The target is a SWIM zinc finger family protein from Plasticicumulans sp., possibly just one domain of it. The site is a mostly helical surface, formed by a stretch near the start of the chain and a helix much further along. The binder is a 113-residue nanobody, numbered sequentially rather than by an antibody scheme.

Target sequence: MSETLETLLTPMTLVRSTDRATLQRAQPYAEGDAITWLTVEPQRLEARVQGSRPQPYVVEFAVRNDELRRRCNCPMGNEGGFCKHLAAVALAWLAGRAAAGLTEGELPTIRRHLQSLPAAELVELLMQHAVEDQALRARLLR

Starting nanobody: DVQLVESGGGLVQPGGSLRLSCAASESISSSLLLAWYRQGPGEQRELVAVIFSNGFTGYADSVKGRFTISRDNAKNMVYLLMSNLRPEDTAVYYCNRNFGGPWGQGTQVTVSS

Backbone model:
């Protein structure tokens, strides 16, 4: 019944909310370590984005009345604009959602299992995945 | 200035399928997102599908379940597989990266009985 971030903060919504220049400026923030996740829940996320000033900006996406609300305390965000900090958090969140593709609680279980395996089995799991995943191969061959 | 060249359009009957291709003049492996847009007669250009560098995809509601976007970074290609085509899918289709311009010539898709 109720909408969630997964249903409202989508790739299409992001692309429709902003422009090329803003997304281009957001990309380094999303790919680097400028973002600190404070809250990540089905209907709300909050993060800090380190800009050029000492105090990071605070970014929020929330579902209110089945509508997506967004907020950033930078100058553009305070005026209601879709700033590069909002775009960066959205990009990073969507990137994590694509990688996750998971059911609730699944990641802690997987981590525990992987931590219990000997190195030789971890290598074999990675090799099996690398056969089918070009991006993983590229990373491993660096 | 990246060149993107669309191809694969044509005349098809309702319910038919087409695969559109987009060849890039430069590597697309570093492109954050790639997208297909379309513009029907007398309409504004609309976003149809997106694919992010991590493989995550999104679709307009009007094409969800019927269209599939994909990318082949090794070949510098983006594809749009269109199934169960309808007359309202008739448009010139364009690909684009990182919302970038300029736009190419596009490829015409006409769905008519």

All structures here are computer models, and their effects on binding are predicted, not measured. Each design makes one or more swaps in the parent, the best nanobody so far. The first parent has no reliably modelled position on the target.

What does p.Gly58Val + p.Phe99Leu do, enlarging a CDR2 residue and trimming one in CDR3?

Prediction: The effect is negative, and the parent stays. Neither nanobody docks convincingly, so contacts cannot explain the difference.

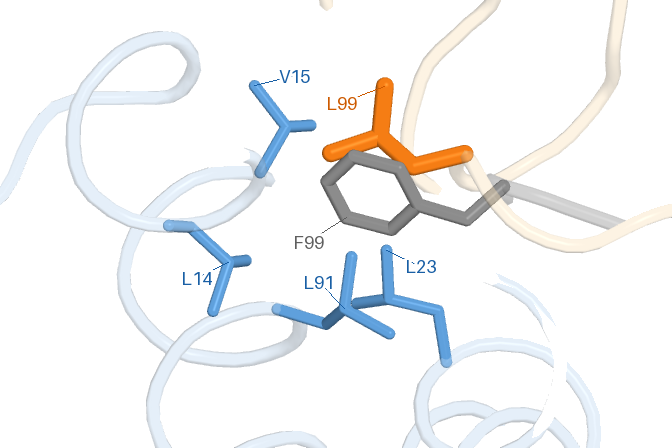
The p.Phe99Leu swap near target Leu14, Val15, Leu23 and Leu91, with the parent laid onto the new pose (old side chain gray, new one orange, target residues blue). These views use one predicted model apiece and draw its polar contacts as dashes; the text counts only contacts that most of the models share.

How does the nanobody fare with p.Leu32Ile + p.Phe52Leu, in CDR1 and CDR2?

Prediction: This design scores far above the parent and replaces it. A well-defined pose appears, with Ile32 against target Leu23, Gln24 and Gln27, and Leu52 against target Pro11 and Leu94. Branched aliphatic side chains plausibly fit these surfaces well, though this design cannot separate the two swaps.

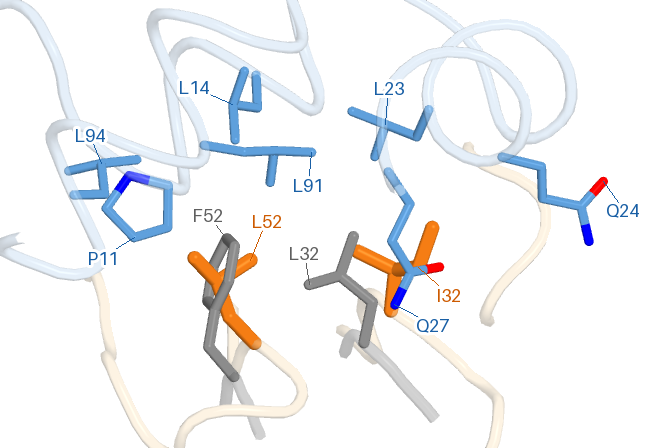
The p.Leu32Ile + p.Phe52Leu swaps among target Pro11, Leu23, Gln24, Gln27 and Leu94.

What follows from an aromatic ring in CDR1, p.Leu33Phe?

Prediction: The swap is very damaging and is dropped. Phe33 meets target Val15 and Leu23 just as Leu33 does. The unchanged partners offer no explanation, but the rigid ring may fit this hydrophobic spot less well than leucine.

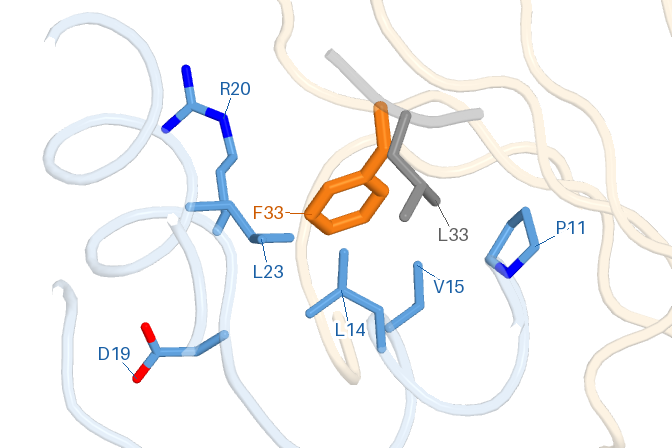
The p.Leu33Phe swap with target Val15, Leu23 and their neighbours.

Where does p.Phe56Trp + p.Thr57Ser, in CDR2, leave the design?

Prediction: It comes out behind, so the parent remains. Phe56 rests on target Leu94, while Trp56 also spreads over target Pro11, Arg97, Ala98 and Leu102. Position 57 only grazes target Pro11 either way. Meanwhile, the binder's Phe99 loses its packing against target Arg20, so a wider footprint in one loop may come at a cost in another.

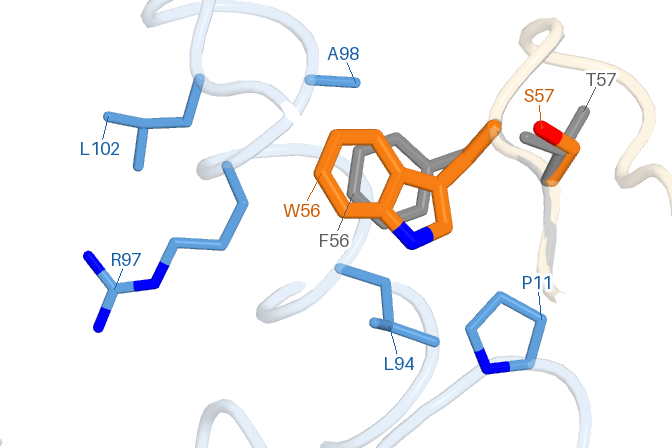
The p.Phe56Trp + p.Thr57Ser swaps near target Pro11, Leu94, Arg97, Ala98 and Leu102, with the parent laid onto the new pose.

What happens with p.Leu52Ile + p.Phe99Trp, in CDR2 and CDR3?

Prediction: The effect is strongly negative, and neither swap is kept. In the parent, Leu52 sits on target Pro11 and Leu94, and Phe99 lies against target Val15, Thr18, Asp19, Arg20 and Leu23. The new design has no dependable pose. Isoleucine's branch beside the backbone, tryptophan's bulk, or both could disturb the fit.

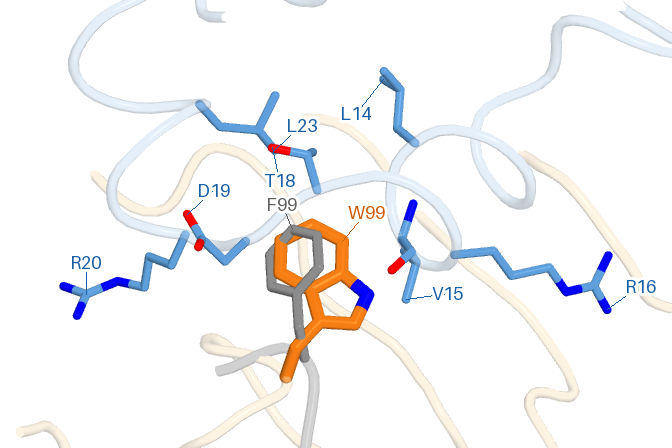
The p.Phe99Trp swap near target Val15, Thr18, Asp19, Arg20 and Leu23, with the new design laid onto the parent's pose.

What does a long, positive side chain do in CDR2, as in p.Gly58Arg?

Prediction: The design falls far behind and is discarded. Gly58 lightly touches target Pro11 and Met12, but with arginine the model finds no convincing placement. Glycine may allow a close approach that leaves little room for a side chain.

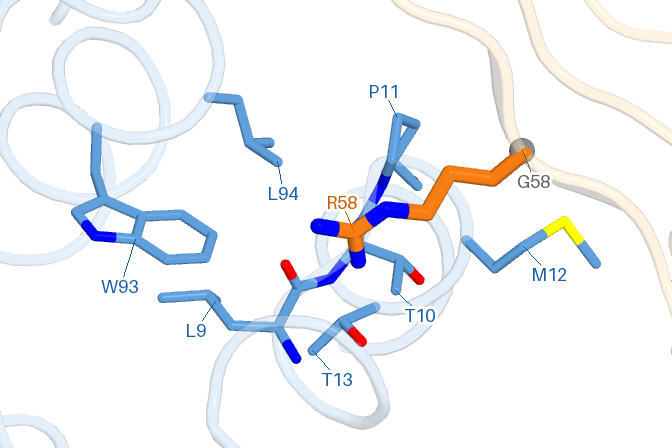
The p.Gly58Arg swap near target Thr10, Pro11 and Met12, with the new design laid onto the parent's pose.

And a positive charge elsewhere in CDR2, p.Ser53Lys?

Prediction: This scores below the parent, which is retained. Ser53 has no consistent partner, whereas Lys53 forms a salt bridge with target Glu31. The binder's Asn54 gains a hydrogen bond to the backbone of target Leu94, and its Ile32 trades target Gln24 for Leu91. The binder's Arg97 also no longer sits near the like charge of target Arg20. These mostly attractive changes do not account for the result.

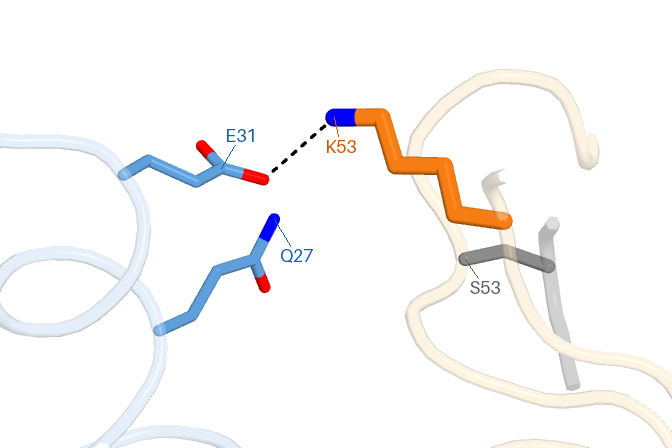
The p.Ser53Lys swap with target Gln27 and Glu31.

What comes of p.Val50Leu + p.Thr57Glu, both in CDR2?

Prediction: The pair is highly damaging and is set aside. The parent's Val50 nestles against target Pro11, Met12 and Val15, while its Thr57 brushes Pro11. After the swaps, the pose is uncertain. Leucine may crowd that patch, or glutamate may be poorly suited to its nonpolar edge.

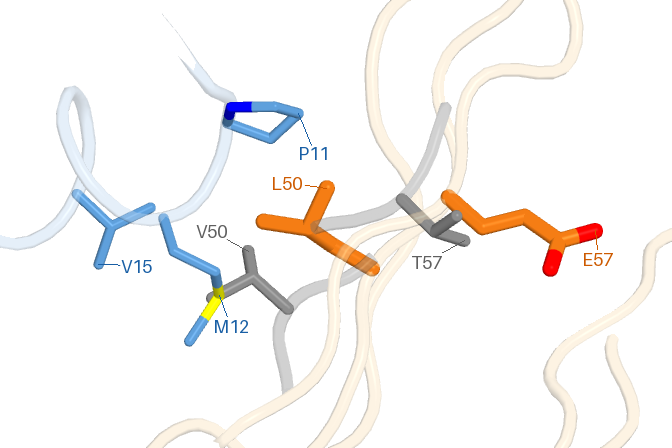
The p.Val50Leu + p.Thr57Glu swaps near target Pro11, Met12 and Val15.

How do two serines in CDR2, p.Asn54Ser + p.Phe56Ser, compare?

Prediction: The design comes out ahead and becomes the parent. Ser54 settles against target Ala95, which Asn54 only grazes. Ser56 gives up phenylalanine's packing on target Leu94 for light contact with Pro11, Leu94 and Ala98. The binder's Arg97 is also no longer close to target Arg20. Smaller side chains may let the loop sit more comfortably against the helix, but neither swap can be credited alone.

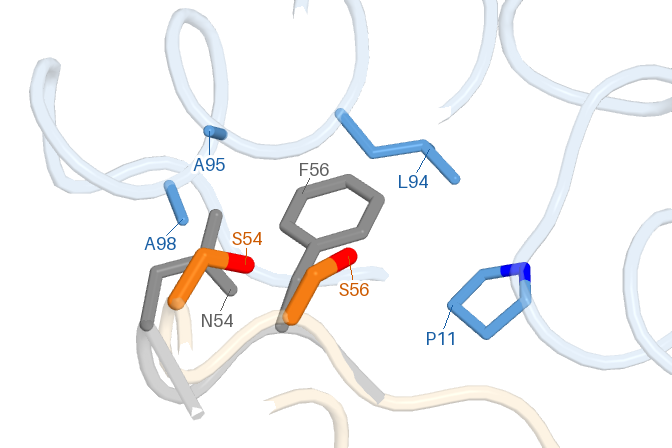
The p.Asn54Ser + p.Phe56Ser swaps near target Pro11, Leu94, Ala95 and Ala98, with the parent laid onto the new pose.

What if CDR2 regains one of its starting residues, through p.Leu52Phe?

Prediction: The effect is large and negative, so leucine stays. Leu52 packs against target Pro11 and Leu94. Phe52 keeps Pro11 and reaches Leu14, Val15 and Leu91, but loses Leu94. The ring touches more yet apparently fits less well, which suggests that leucine here contributed to the earlier gain from p.Leu32Ile + p.Phe52Leu.

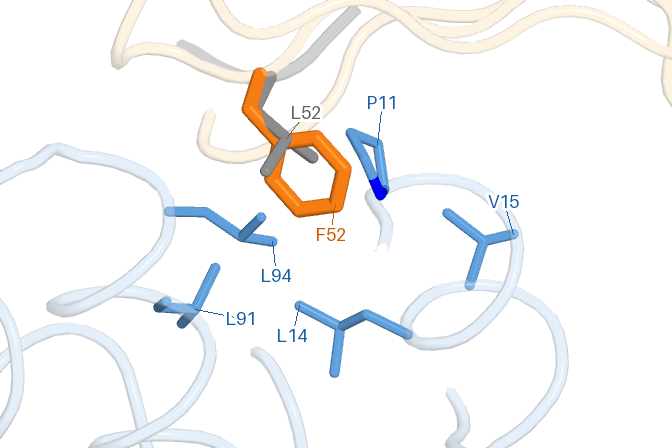
The p.Leu52Phe swap among target Pro11, Leu14, Val15, Leu91 and Leu94.

How does CDR2 respond to p.Ser56Lys + p.Gly58Leu?

Prediction: The design scores far below the parent and goes no further. Ser56 skims target Pro11, Leu94 and Ala98, and Gly58 skims Pro11 and Met12. With both enlarged, no reliable pose remains. Crowding at position 58 would agree with the arginine result, though Lys56 may contribute.

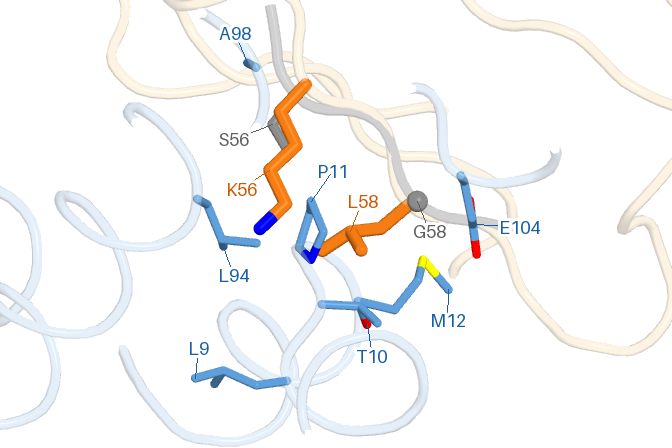
The p.Ser56Lys + p.Gly58Leu swaps near target Pro11, Met12, Leu94 and Ala98, with the new design laid onto the parent's pose.

What about a flexible, uncharged side chain at that CDR2 glycine, p.Gly58Met?

Prediction: This too is severely damaging, and glycine is kept. Its light contact with target Pro11 and Met12 gives way to an unresolved pose. Since neutral methionine and charged arginine each have this effect alone, size or glycine's backbone freedom seems more important than charge.

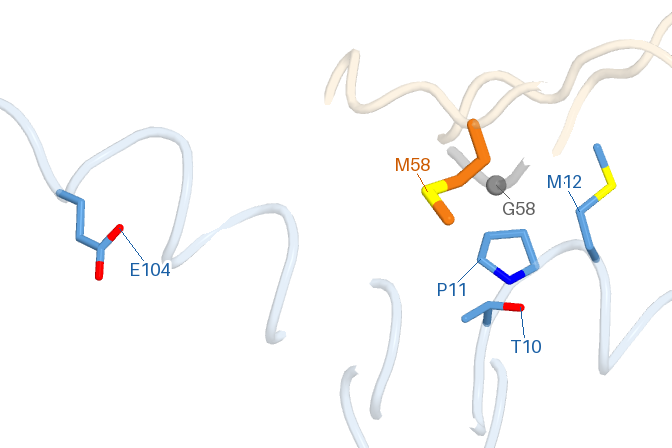
The p.Gly58Met swap near target Thr10, Pro11, Met12 and Glu104.

What is the effect of p.Gly58Phe + p.Tyr59Glu, neighbours in CDR2?

Prediction: The design lands far behind, leaving the parent in place. Gly58 borders target Pro11 and Met12, and Tyr59 just reaches Met12, but the altered nanobody cannot be placed with confidence. This fits the pattern at position 58 and says little about Glu59 itself.

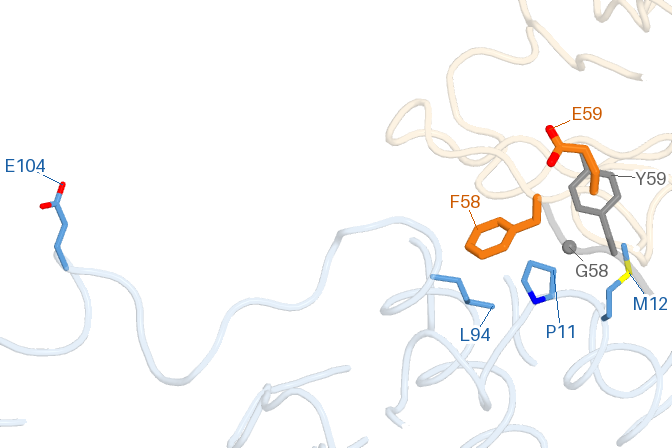
The p.Gly58Phe + p.Tyr59Glu swaps near target Pro11, Met12, Leu94 and Glu104.

How do opposite charges in CDR2 and CDR3, p.Ser53Lys + p.Asn98Asp, play out?

Prediction: The pair is advantageous, and both swaps carry forward. Ser53 only brushes target Gln27, while Lys53 forms a salt bridge with target Glu31. Asp98 touches target Arg20 more lightly than Asn98 does, although its negative charge may suit that arginine. The binder's Leu52 adds packing on target Leu14. Lys53 alone scored below an earlier parent, so the difference could lie in Asp98 or in the serines adopted since.

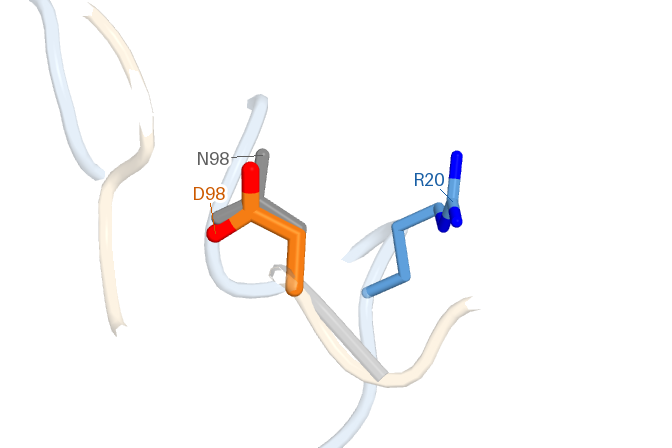
The p.Asn98Asp swap beside target Arg20.

What results when p.Ser56Gly + p.Gly100Tyr removes a side chain from CDR2 and adds one to CDR3?

Prediction: The pair is tolerated, scoring about level with the parent, which stays. Gly56 keeps faint contact with target Pro11 and Ala98 but not Leu94. Tyr100 packs against target Arg20, which Gly100 only skims, and the binder's Leu52 loses target Leu14. Gains and losses may cancel, or each may matter little.

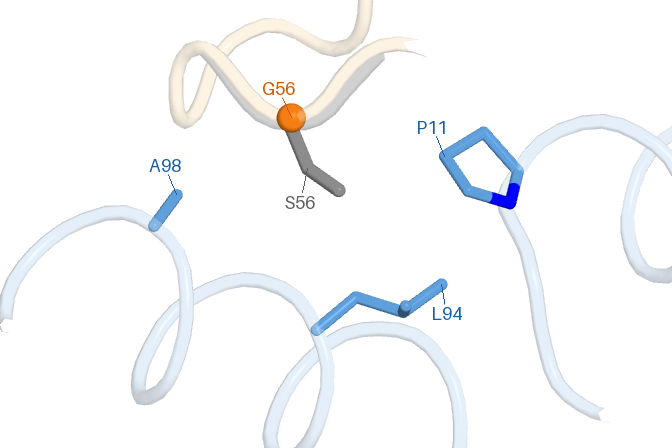
The p.Ser56Gly swap near target Pro11, Leu94 and Ala98.

What does an aliphatic side chain do in CDR3, as in p.Phe99Ile?

Prediction: The effect is positive, and the swap is adopted. Ile99 keeps phenylalanine's contacts with target Val15, Thr18, Asp19 and Leu23 but no longer packs on Arg20. That arginine gains a salt bridge from the binder's Asp1 and a hydrogen bond from the backbone of the binder's Arg97, while the binder's Leu52 loses target Leu14. Removing the ring may free Arg20 for polar partners. Leucine here scored below its parent, but it came with Val58 in a nanobody lacking a settled pose.

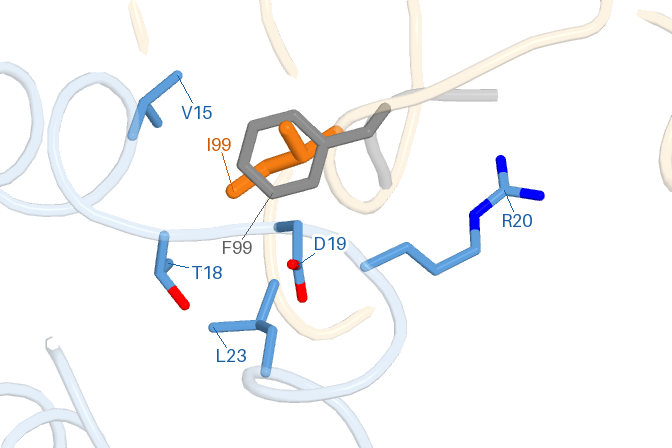
The p.Phe99Ile swap among target Val15, Thr18, Asp19, Arg20 and Leu23.

This design is the best overall, with a confidently modelled interface and a prediction far above the start. It carries p.Leu32Ile + p.Phe52Leu + p.Ser53Lys + p.Asn54Ser + p.Phe56Ser + p.Asn98Asp + p.Phe99Ile.

Final nanobody: DVQLVESGGGLVQPGGSLRLSCAASESISSSILLAWYRQGPGEQRELVAVILKSGSTGYADSVKGRFTISRDNAKNMVYLLMSNLRPEDTAVYYCNRDIGGPWGQGTQVTVSS

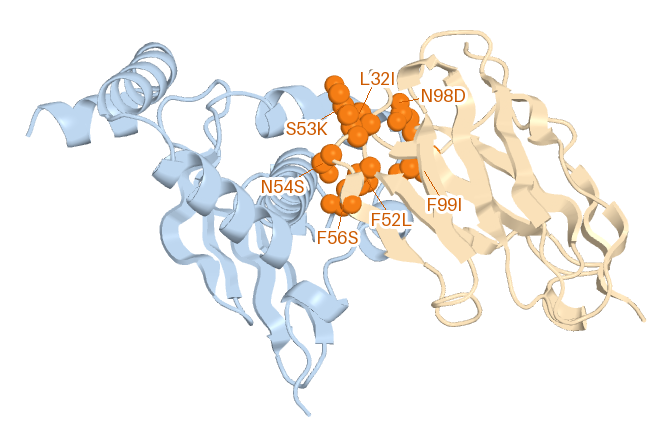
The whole final complex, with the target pale blue, the binder pale orange and side chains that differ from the start as orange spheres.

For this target, the predictions favor a core of medium-sized aliphatic side chains. The binder's Leu33 and Ile99 cover target Val15 and Leu23, and its Ile32 meets Leu23, Gln24, Gln27 and Leu91. Its Val50 and framework Leu47 lie against target Met12 and Val15, while its Leu52 spans target Pro11 and Leu94.

Around that core, the models favor polar partners for the target's charges. Target Arg20 pairs with the binder's Asp1 and takes backbone hydrogen bonds from binder residues 97, 98, 100 and 101. Target Glu31 pairs with the binder's Lys53, a swap favored only alongside Asp98 and the small serines at 54 and 56.

The predictions argue against phenylalanine at binder positions 33, 52 and 99, and against replacing Gly58, where every design with a side chain scores below its parent. They favor a close fit over extra bulk, even when the larger residue touches more of the target.